Substitutions in an antibody Fv modelled against a HigA family antidote protein

The starting design is an antibody Fv whose heavy and light chains both rest against a largely helical surface of the target, a HigA family addiction module antidote protein from Cryosericum.

Target sequence: MNTLHEPTPGEILKSEFLDAYGITAYRLARDAKLPPTRVSEIIHGKRSISLDTARRLSRYFGTTVSFWMNLQVQYDLLTTDPKVKREIARITPVTSVAPTKRDRPAGSTGFPILGLP

Starting design: VH: EVQLQESGPSLVKPSQTLSLTCSVTGDSVTKKRWSWIRKFPGNKLEYMGYINLKGSTFYHPSLKSRISITRDTSKNQYYLQLNSVTTEDTATYYCASGPFIVWGAGTTVTVSS VL: DIVLTQSPATLSVTPGDSVSLSCRASQSVNGLLHWYQQKSHESPRLLIKYASILESGIPSRFSGSGSGTDFTLSINSVETEDFGMYFCQQLLGSPYTFGGGTKLEIK

This is the structural model for those sequences.
């Protein structure tokens, strides 16, 4: 890892497991019984690590399954599209939908009061 | 059995270039990542950089202007070169395998007039 | 740089005690954290890789736990050969960084 961006789980697999140990992607695919295209796509950041893949990697490398799943979850959390984040922020929590509503006439003071319905 | 051994001068004068060799036996310098680490007086460890299986390097940003890591595949060795040293570069220097399983014994380098 | 803070700086124990050493990261390193032992006049020895994986040849009295920012190295029933320095290292952020170490010494 020598970048400032959040590394993909595939970059971590390539750097800290394959390159560090001197294991080729071909050998990984063969010995962990993974499709070679899946391995290639994960390494290049085009495919996430599924639970099936995590189980096979954990058996092959002697990790826990959760090690791989947590790498993927943390990557997904840190790289969520800002547009999606903004959409989610507009969801009203169920505990704040109580029947109280405040309206403010447009233009009277120049500032709307931010409220949730 | 993989073994790593550092060699080079124990004393270097300020402003000179520190050059160290890591000799690798039982594995290949072209088949995985190989690292340099140093330990300062006071037990502070610093990761210096690596050379990977394709010959690409990574360098600690604070050293980037002064450091070079290279290899010689015919001798199965890799090298650290650190230019323009100061007394702050006095440390024990280690080479290590990519997964950090095997370390060399370390070589102490003193930078002093 | 990701700062790793190890505590305590020194831990004095009697052989047979069980101990825990702490490593806290300034930001999440997920599970990309290694633990090393270094005795006087020796090179570092990898004990635990990726937070919880015991390296081959390391006694089972050593174990690692934690994820994210808080990590623990545990030694169940300390033996006399266990005294020395212990370091953590993170491998997520560039550059890799080490903690300042914990000295495990005989009481």
């Amino acid at each position: 890892m020598n970048t400032l961006h959040e590394p993909t789980p595939g970059e971590i697999l390539k750097s800290e497991f394959l390159d560090a140990y001197g294991i080729t992607a071909y050998r990984l695919a063969r010995d962990a019984k993974l499709p070679p295209t899946r391995v290639s796509e994960i390494i290049h950041g085009k495919r996430s690590i599924s639970l099936d893949t995590a189980r096979r990697l954990s058996r092959y490398f002697g990790t826990t399954v959760s090690f791989w799943m947590n790498l993927q979850v943390q990557y997904d959390l840190l790289t969520t599209d800002p547009k999606v984040k903004r959409e989610i922020a507009r969801i009203t929590p169920v505990t704040s939908v109580a029947p109280t509503k405040r309206d403010r006439p447009a233009g009277s003071t120049g500032f709307p009061i931010l409220g949730l319905p | 059995e993989v073994q790593l051994q550092e060699s080079g001068p124990s004393l270097v004068k300020p402003s000179q270039t520190l050059s160290l060799t890591c000799s690798v036996t039982g594995d290949s310098v072209t088949k995985k990542r190989w690292s340099w680490i140093r330990k300062f007086p006071g037990n502070k460890l610093e990761y210096m950089g690596y050379i990977n299986l394709k010959g690409s390097t990574f360098y600690h940003p604070s050293l980037k202007s002064r450091i070079s890591i290279t290899r010689d595949t015919s001798k199965n060795q890799y090298y650290l070169q650190l230019n323009s040293v100061t007394t702050e570069d006095t440390a024990t220097y280690y080479c290590a395998s990519g997964p950090f399983i095997v370390w060399g014994a370390g070589t102490t380098v003193t930078v002093s007039s | 740089d990701i700062v790793l803070t190890q505590s305590p700086a020194t831990l004095s124990v009697t052989p047979g005690d069980s101990v825990s050493l702490s490593c806290r990261a300034s930001q999440s390193v997920n599970g990309l954290l290694h633990w090393y032992q270094q005795k006087s006049h020796e090179s570092p020895r990898l004990l635990i890789k990726y937070a919880s994986i015991l390296e081959s040849g390391i006694p089972s009295r050593f174990s690692g736990s934690g994820s994210g920012t808080d990590f623990t190295l545990s030694i169940n029933s300390v033996e006399t050969e266990d005294f020395g320095m212990y370091f953590c290292q993170q491998l997520l952020g560039s550059p890799y960084t080490f903690g300042g170490g914990t000295k495990l010494e005989i009481k």

Binder residues carry the prefix H: or L: for the heavy or light chain, and target residues have no prefix. Numbering is sequential along each chain and follows no antibody scheme. Every structure and outcome here is a computed prediction, with nothing measured in the laboratory.

In the starting complex, both chains converge on target E16. It forms a salt bridge with H:R33, hydrogen bonds to L:Y96 and lies against L:L91, while L:Y50 bonds to its backbone. On one side, H:K32, H:R33, H:L53 and H:P99 cover the stretch from D19 to Y21. On the other, the light chain meets a mostly nonpolar patch of I12, F17, F67 and L71, along with T63 and Q74. Each step is compared with the reference, the best design up to that point.

1. L:Y50L, in CDR-L2, scores below the starting design. The tyrosine lies against F17 and F67 and hydrogen bonds to the backbone of E16. Leucine keeps both nonpolar contacts but has no hydroxyl for the bond, and H:R33 also loses its contact with A20. Hydrophobic packing alone therefore seems to fall short here.

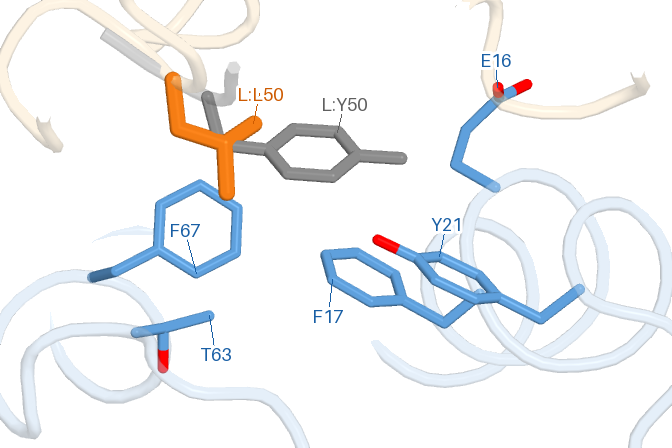
L:Y50L with target E16, F17, Y21, T63 and F67; in the close-ups, the old side chain is gray, the new one orange and the target's residues blue. Here and below, any dashes link polar atoms that lie close in one sampled model; a bond that most other predictions lack is treated as absent in the text.

2. The calculation strongly disfavors L:Y96L, in CDR-L3. Tyrosine both touches E16 and hydrogen bonds to it, whereas leucine finds no lasting contact and the Fv adopts a different pose. A hydroxyl held out on a rigid ring suits a carboxylate, and it probably helps to orient the binder.

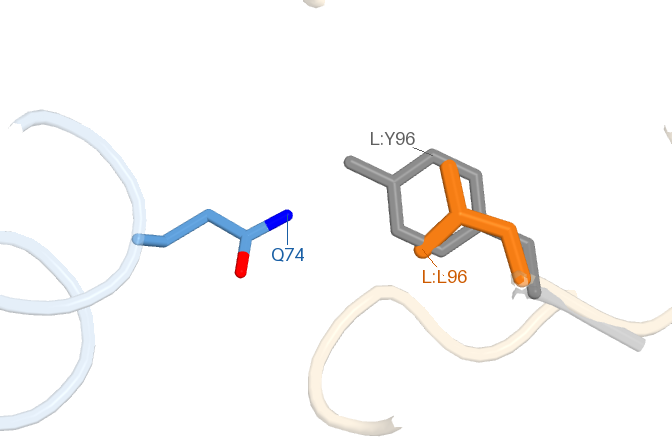
L:Y96L with target Q74, the old binder superimposed on the new pose.

3. H:G98V, in CDR-H3, is computed to be highly unfavorable. The glycine only grazes A20, yet with valine the Fv can no longer be placed reliably on the target. A branched side chain may crowd the site, or the loop may need a backbone shape that glycine adopts most easily.

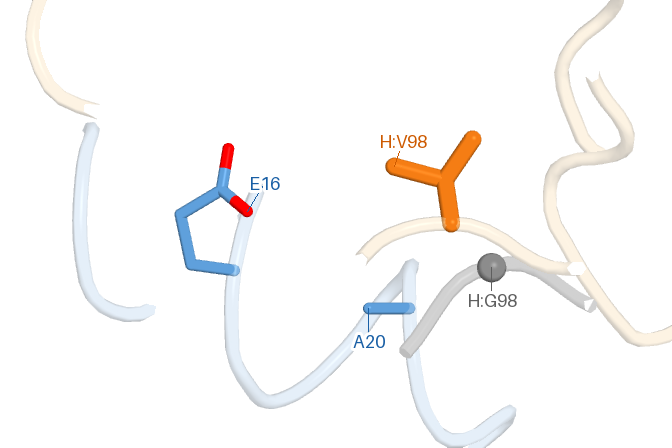
H:G98V with target E16 and A20, the variant superimposed on the reference pose.

4. With L:L91S, in CDR-L3, the design scores below the reference. Leucine rests against E16, which the shorter serine hardly reaches. The pose shifts, and H:K32 loses its contact with Y21. The bulk of the leucine appears to brace the interface, with effects that extend to the heavy chain.

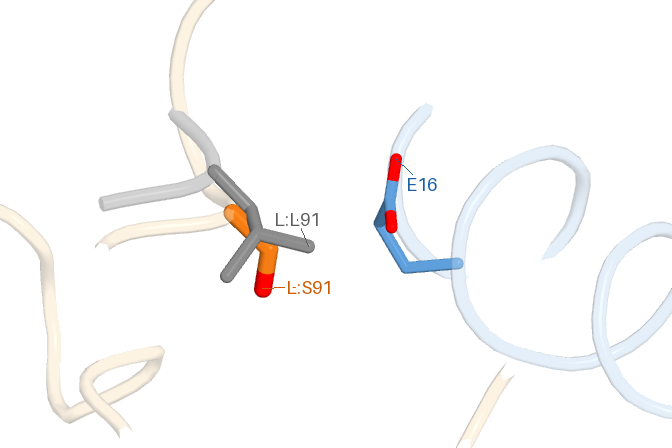
L:L91S beside target E16.

5. H:G98M is strongly disfavored by the calculation. The glycine's faint contact with A20 gives way to a complex with no dependable arrangement. Methionine is flexible and unbranched, so the branching of valine is unlikely to be the whole explanation for step 3. Limited room or a need for glycine's backbone freedom would fit both results.

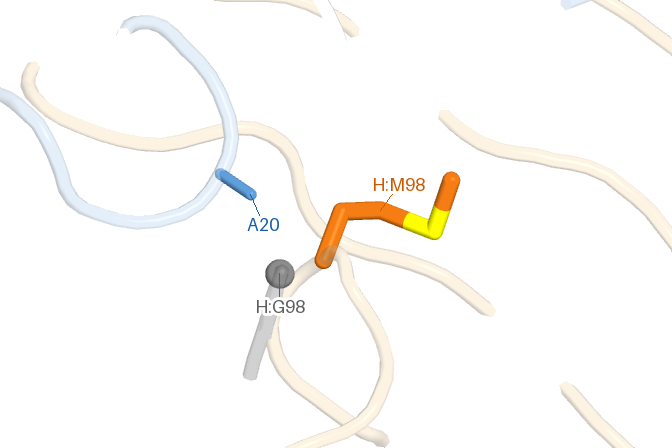
H:G98M with target A20, the variant overlaid on the reference pose.

6. H:R33S, in CDR-H1, scores far below the reference. Arginine pairs with E16, hydrogen bonds to S15 and lies against A20, while its backbone bonds to that of D19. Serine has neither the charge nor the reach of that side chain, and the placement of the Fv becomes uncertain. This suggests that the arginine is an anchor.

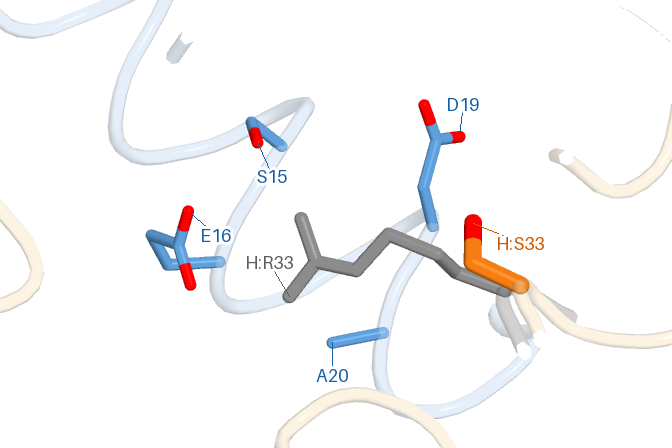
H:R33S with target S15, E16, D19 and A20, the variant overlaid on the reference pose.

7. H:R33V is also computed to be highly unfavorable. Valine offers some nonpolar surface, but its side chain cannot replace the bonds to S15 and E16, and no reliable pose emerges. A small hydrophobic residue appears no better suited to this polar site than a small hydrophilic one.

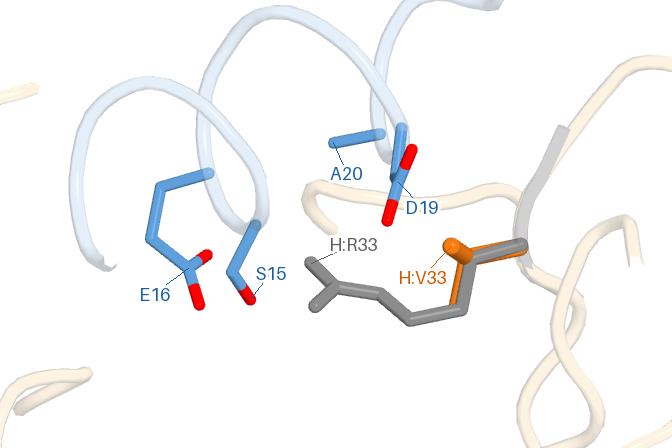
H:R33V, placed in the reference pose, with target S15, E16, D19 and A20.

8. The calculation heavily disfavors H:R33F. Phenylalanine approaches arginine in size, but its ring has no charge for E16 and no donor for S15, and the pose is again unresolved. Filling the space is apparently insufficient. The starting design remains the reference.

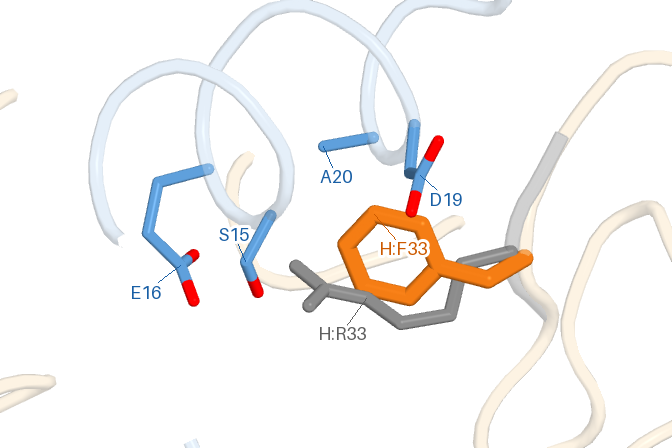
H:R33F, placed in the reference pose, with target S15, E16, D19 and A20.

9. L:L92Y, in CDR-L3, scores above the reference. Leucine contacts only I12. Tyrosine keeps that contact and extends to a target loop, lying against P7 and hydrogen bonding to E6, while L:L32 gains a contact with E16. The benefit plausibly comes from a longer side chain that combines a packing surface with a polar tip. The substitution is carried forward.

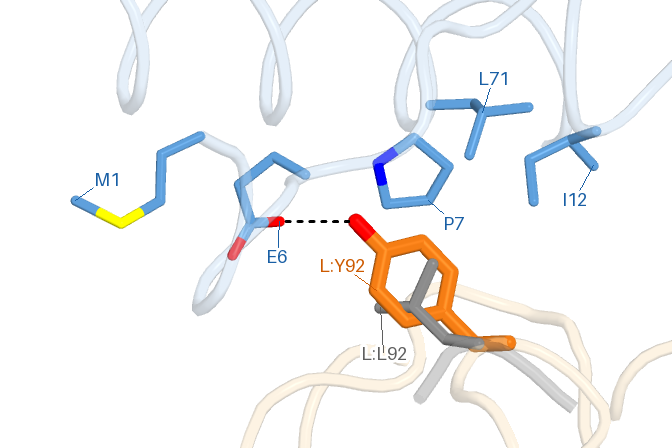
L:L92Y among target M1, E6, P7, I12 and L71.

10. L:N30V, in CDR-L1, is favored by the calculation and joins L:L92Y in the reference. Valine retains the asparagine's contacts with L71 and Q74 and adds N70. Nearby, L:S28 gains hydrogen bonds to Q74, including one through the backbone, and L:Y50 exchanges a bond to Y21 for the E16 backbone bond seen at the start. A compact nonpolar group probably fits better beside L71, although the rearranged bonds may also contribute.

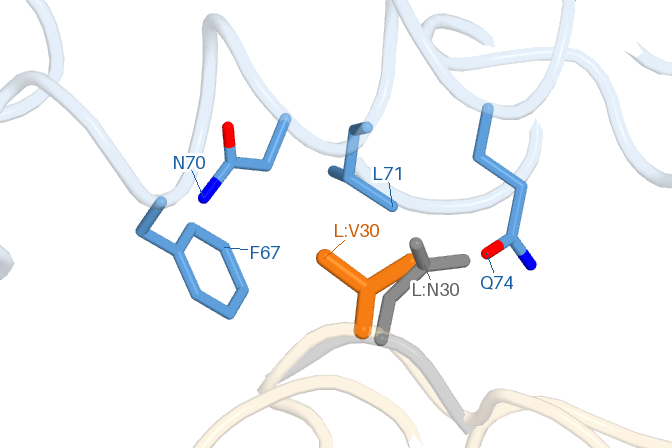
L:N30V among target F67, N70, L71 and Q74.

11. L:L32K, also in CDR-L1, scores far below the new reference. Leucine sits among I12, E16, F67 and L71, and with lysine there is no trustworthy pose. Although E16 might look like a partner for a positive charge, the other neighbors are hydrophobic. The cost of burying a charge among them likely outweighs any attraction.

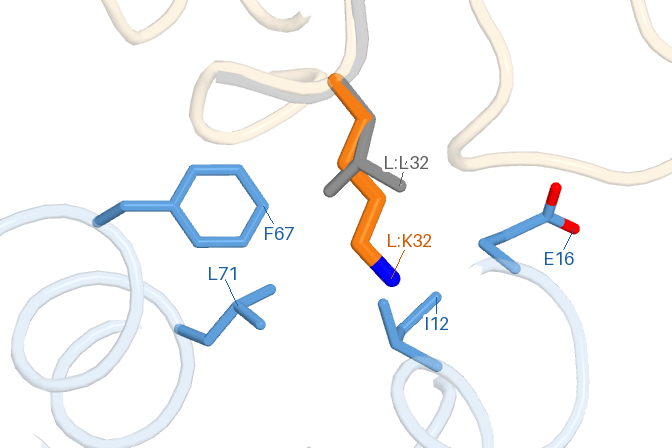
L:L32K with target I12, E16, F67 and L71, the variant superimposed on the reference pose.

12. H:R33H is computed to be very unfavorable. Histidine merely brushes S15 and D19, without the arginine's salt bridge to E16 or its hydrogen bonds, which in this reference include one to the S15 backbone. L:Y92 also loses its packing against E6. Shorter and mostly uncharged at neutral pH, histidine seems a poor stand-in for arginine.

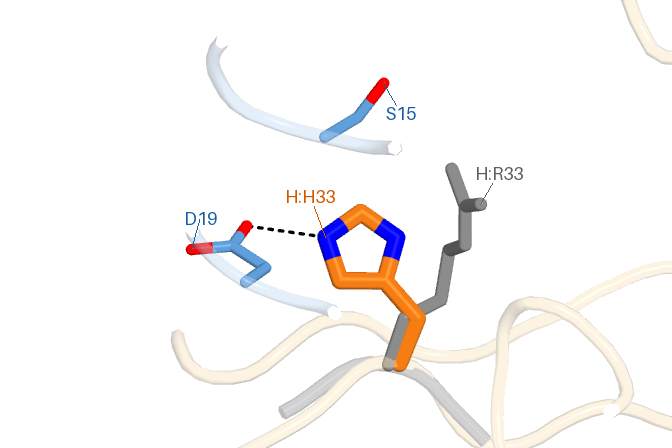
H:R33H with target S15 and D19, the old binder superimposed on the new pose.

13. H:Y50F, in CDR-H2, scores about level with the reference and is not retained. Neither tyrosine nor phenylalanine makes a persistent contact with the target, which is consistent with a dispensable hydroxyl. This heavy chain residue is distinct from L:Y50 of step 1, whose hydroxyl does have a partner on the target.

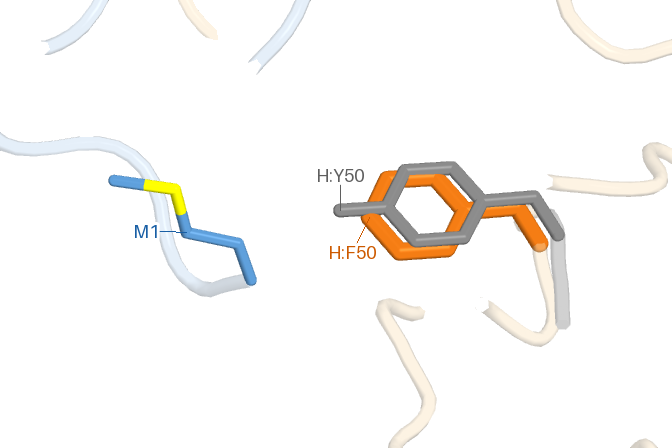
H:Y50F with target M1.

14. The calculation strongly disfavors H:R33G. Glycine holds none of the arginine's contacts with S15, E16, D19 or A20, not even the backbone bond that needs no side chain. The light chain adjusts as well: L:Y96 stops packing against E16, and L:Y92 gains packing with I12 while losing it with E6. The arginine side chain thus seems to steady contacts beyond its own.

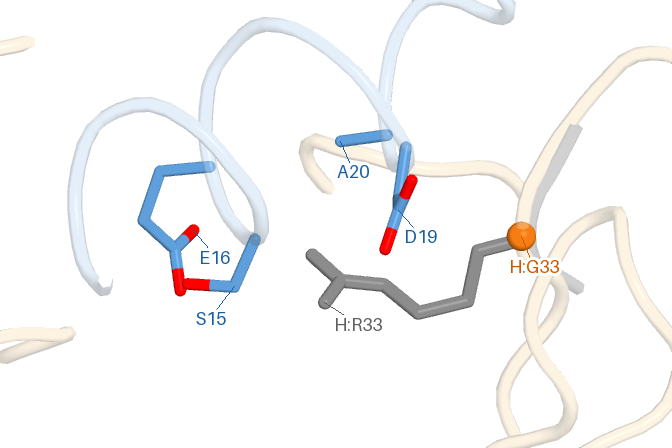
H:R33G with target S15, E16, D19 and A20.

15. L:S94D, in CDR-L3, is computed to be roughly neutral, and the reference stands. Serine has only a marginal contact with M1, and aspartate has no consistent partner. The position appears to lie at the rim of the interface, where this added charge matters little.

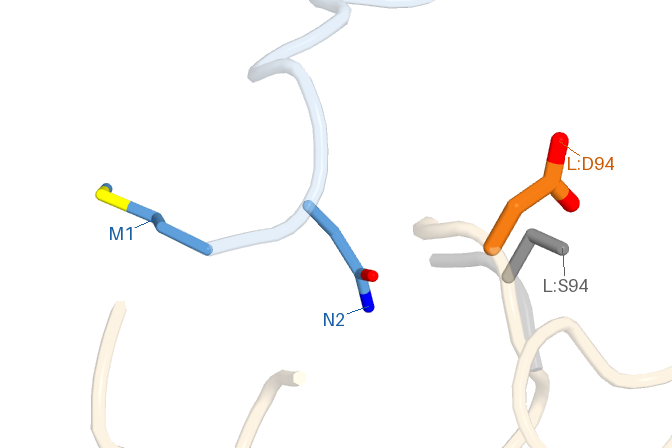
L:S94D with target M1 and N2.

16. H:G98S scores below the reference, though the drop is smaller than with valine or methionine. Serine makes fuller contact with A20 than glycine does, but H:K32 loses Y21 and H:R33 loses its backbone bond to D19. Even a small side chain here seems to disturb the seating of CDR-H1, so a contact gained locally can cost more elsewhere.

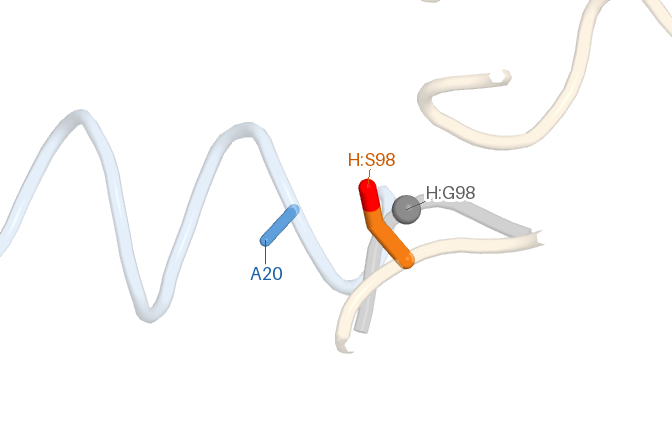
H:G98S beside target A20.

17. H:R33L is heavily disfavored by the calculation. Leucine preserves the backbone bond to D19 but gives up the hydrogen bonds to S15, the salt bridge to E16 and the contact with A20. The backbone bond alone is evidently insufficient. Together, the replacements at this position point to a need for arginine's combination of length, charge and hydrogen bond donors.

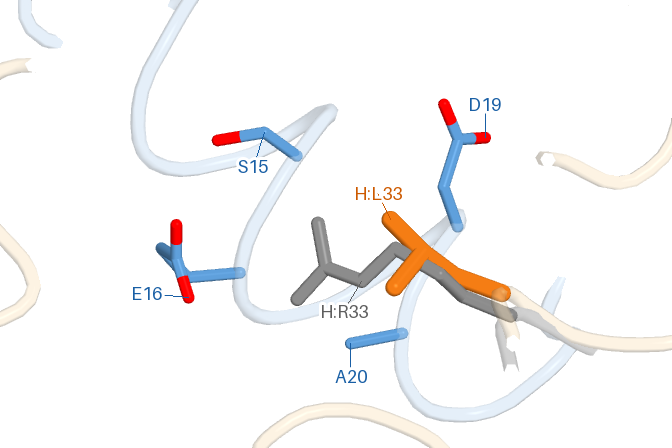
H:R33L with target S15, E16, D19 and A20.

18. H:P99A, in CDR-H3, is computed to be favorable and enters the reference. The proline at this stage contacts only Y21. Alanine lies against both A20 and Y21 and forms a backbone-to-backbone hydrogen bond with A20, while H:N52 now touches D19 and hydrogen bonds to it. Removing the proline ring frees a backbone NH and relaxes the loop, either of which may let the heavy chain settle more closely.

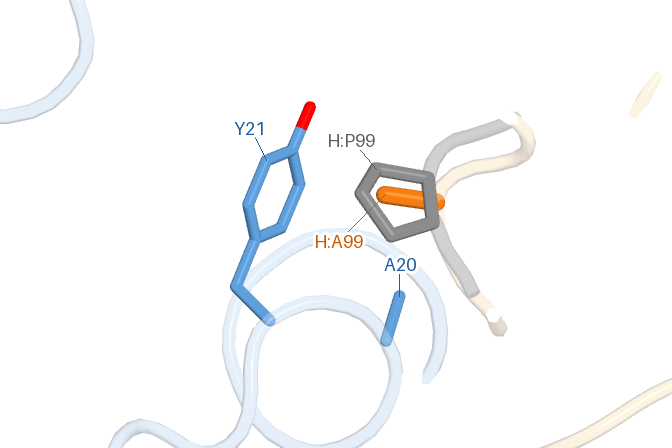
H:P99A beside target A20 and Y21.

The best design overall carries L:L92Y, L:N30V and H:P99A. It scores far above the starting design, and its interface is predicted with confidence.

Final design: VH: EVQLQESGPSLVKPSQTLSLTCSVTGDSVTKKRWSWIRKFPGNKLEYMGYINLKGSTFYHPSLKSRISITRDTSKNQYYLQLNSVTTEDTATYYCASGAFIVWGAGTTVTVSS VL: DIVLTQSPATLSVTPGDSVSLSCRASQSVVGLLHWYQQKSHESPRLLIKYASILESGIPSRFSGSGSGTDFTLSINSVETEDFGMYFCQQLYGSPYTFGGGTKLEIK

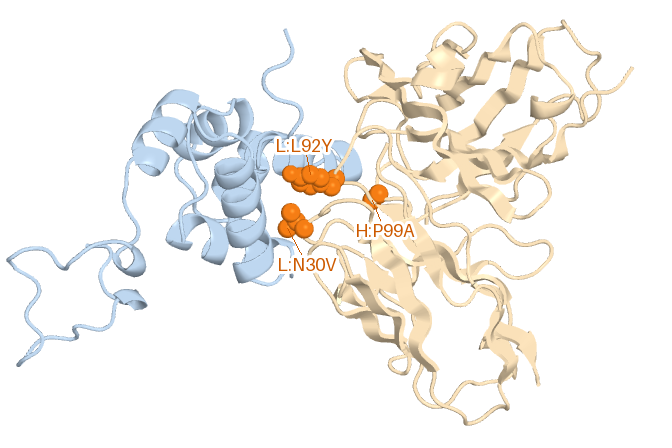
The whole final complex, with the target in pale blue, the binder in pale orange and the side chains that differ from the start as orange spheres.

Against this target, the predictions favor a binder built around E16. They call for arginine at H:33 to pair with its carboxylate and bond to S15, tyrosine at L:96 to hydrogen bond to it, and the bulk of leucine at L:91 alongside. Tyrosine at L:50 links the E16 backbone to the aromatic surface of F17 and F67.

Across the hydrophobic patch, the predictions favor nonpolar side chains: leucine at L:32 against I12 and F67, and valine at L:30 against L71. Polar groups suit its border, where L:S28 bonds to Q74 and L:Y92, in the final complex, bonds to E6 and Q74 while resting on P7 and L71. Along D19 to Y21, close backbone contact is preferred, with glycine at H:98 and alanine at H:99, flanked by H:K32, H:N52 and H:L53.

The calculation argues against replacing H:R33, adding a side chain at H:98, placing lysine at L:32, shrinking L:L91 to serine, or exchanging L:Y50 or L:Y96 for leucine. H:50 and L:94, which have little contact with the target, each tolerate the one substitution tried but show no predicted gain.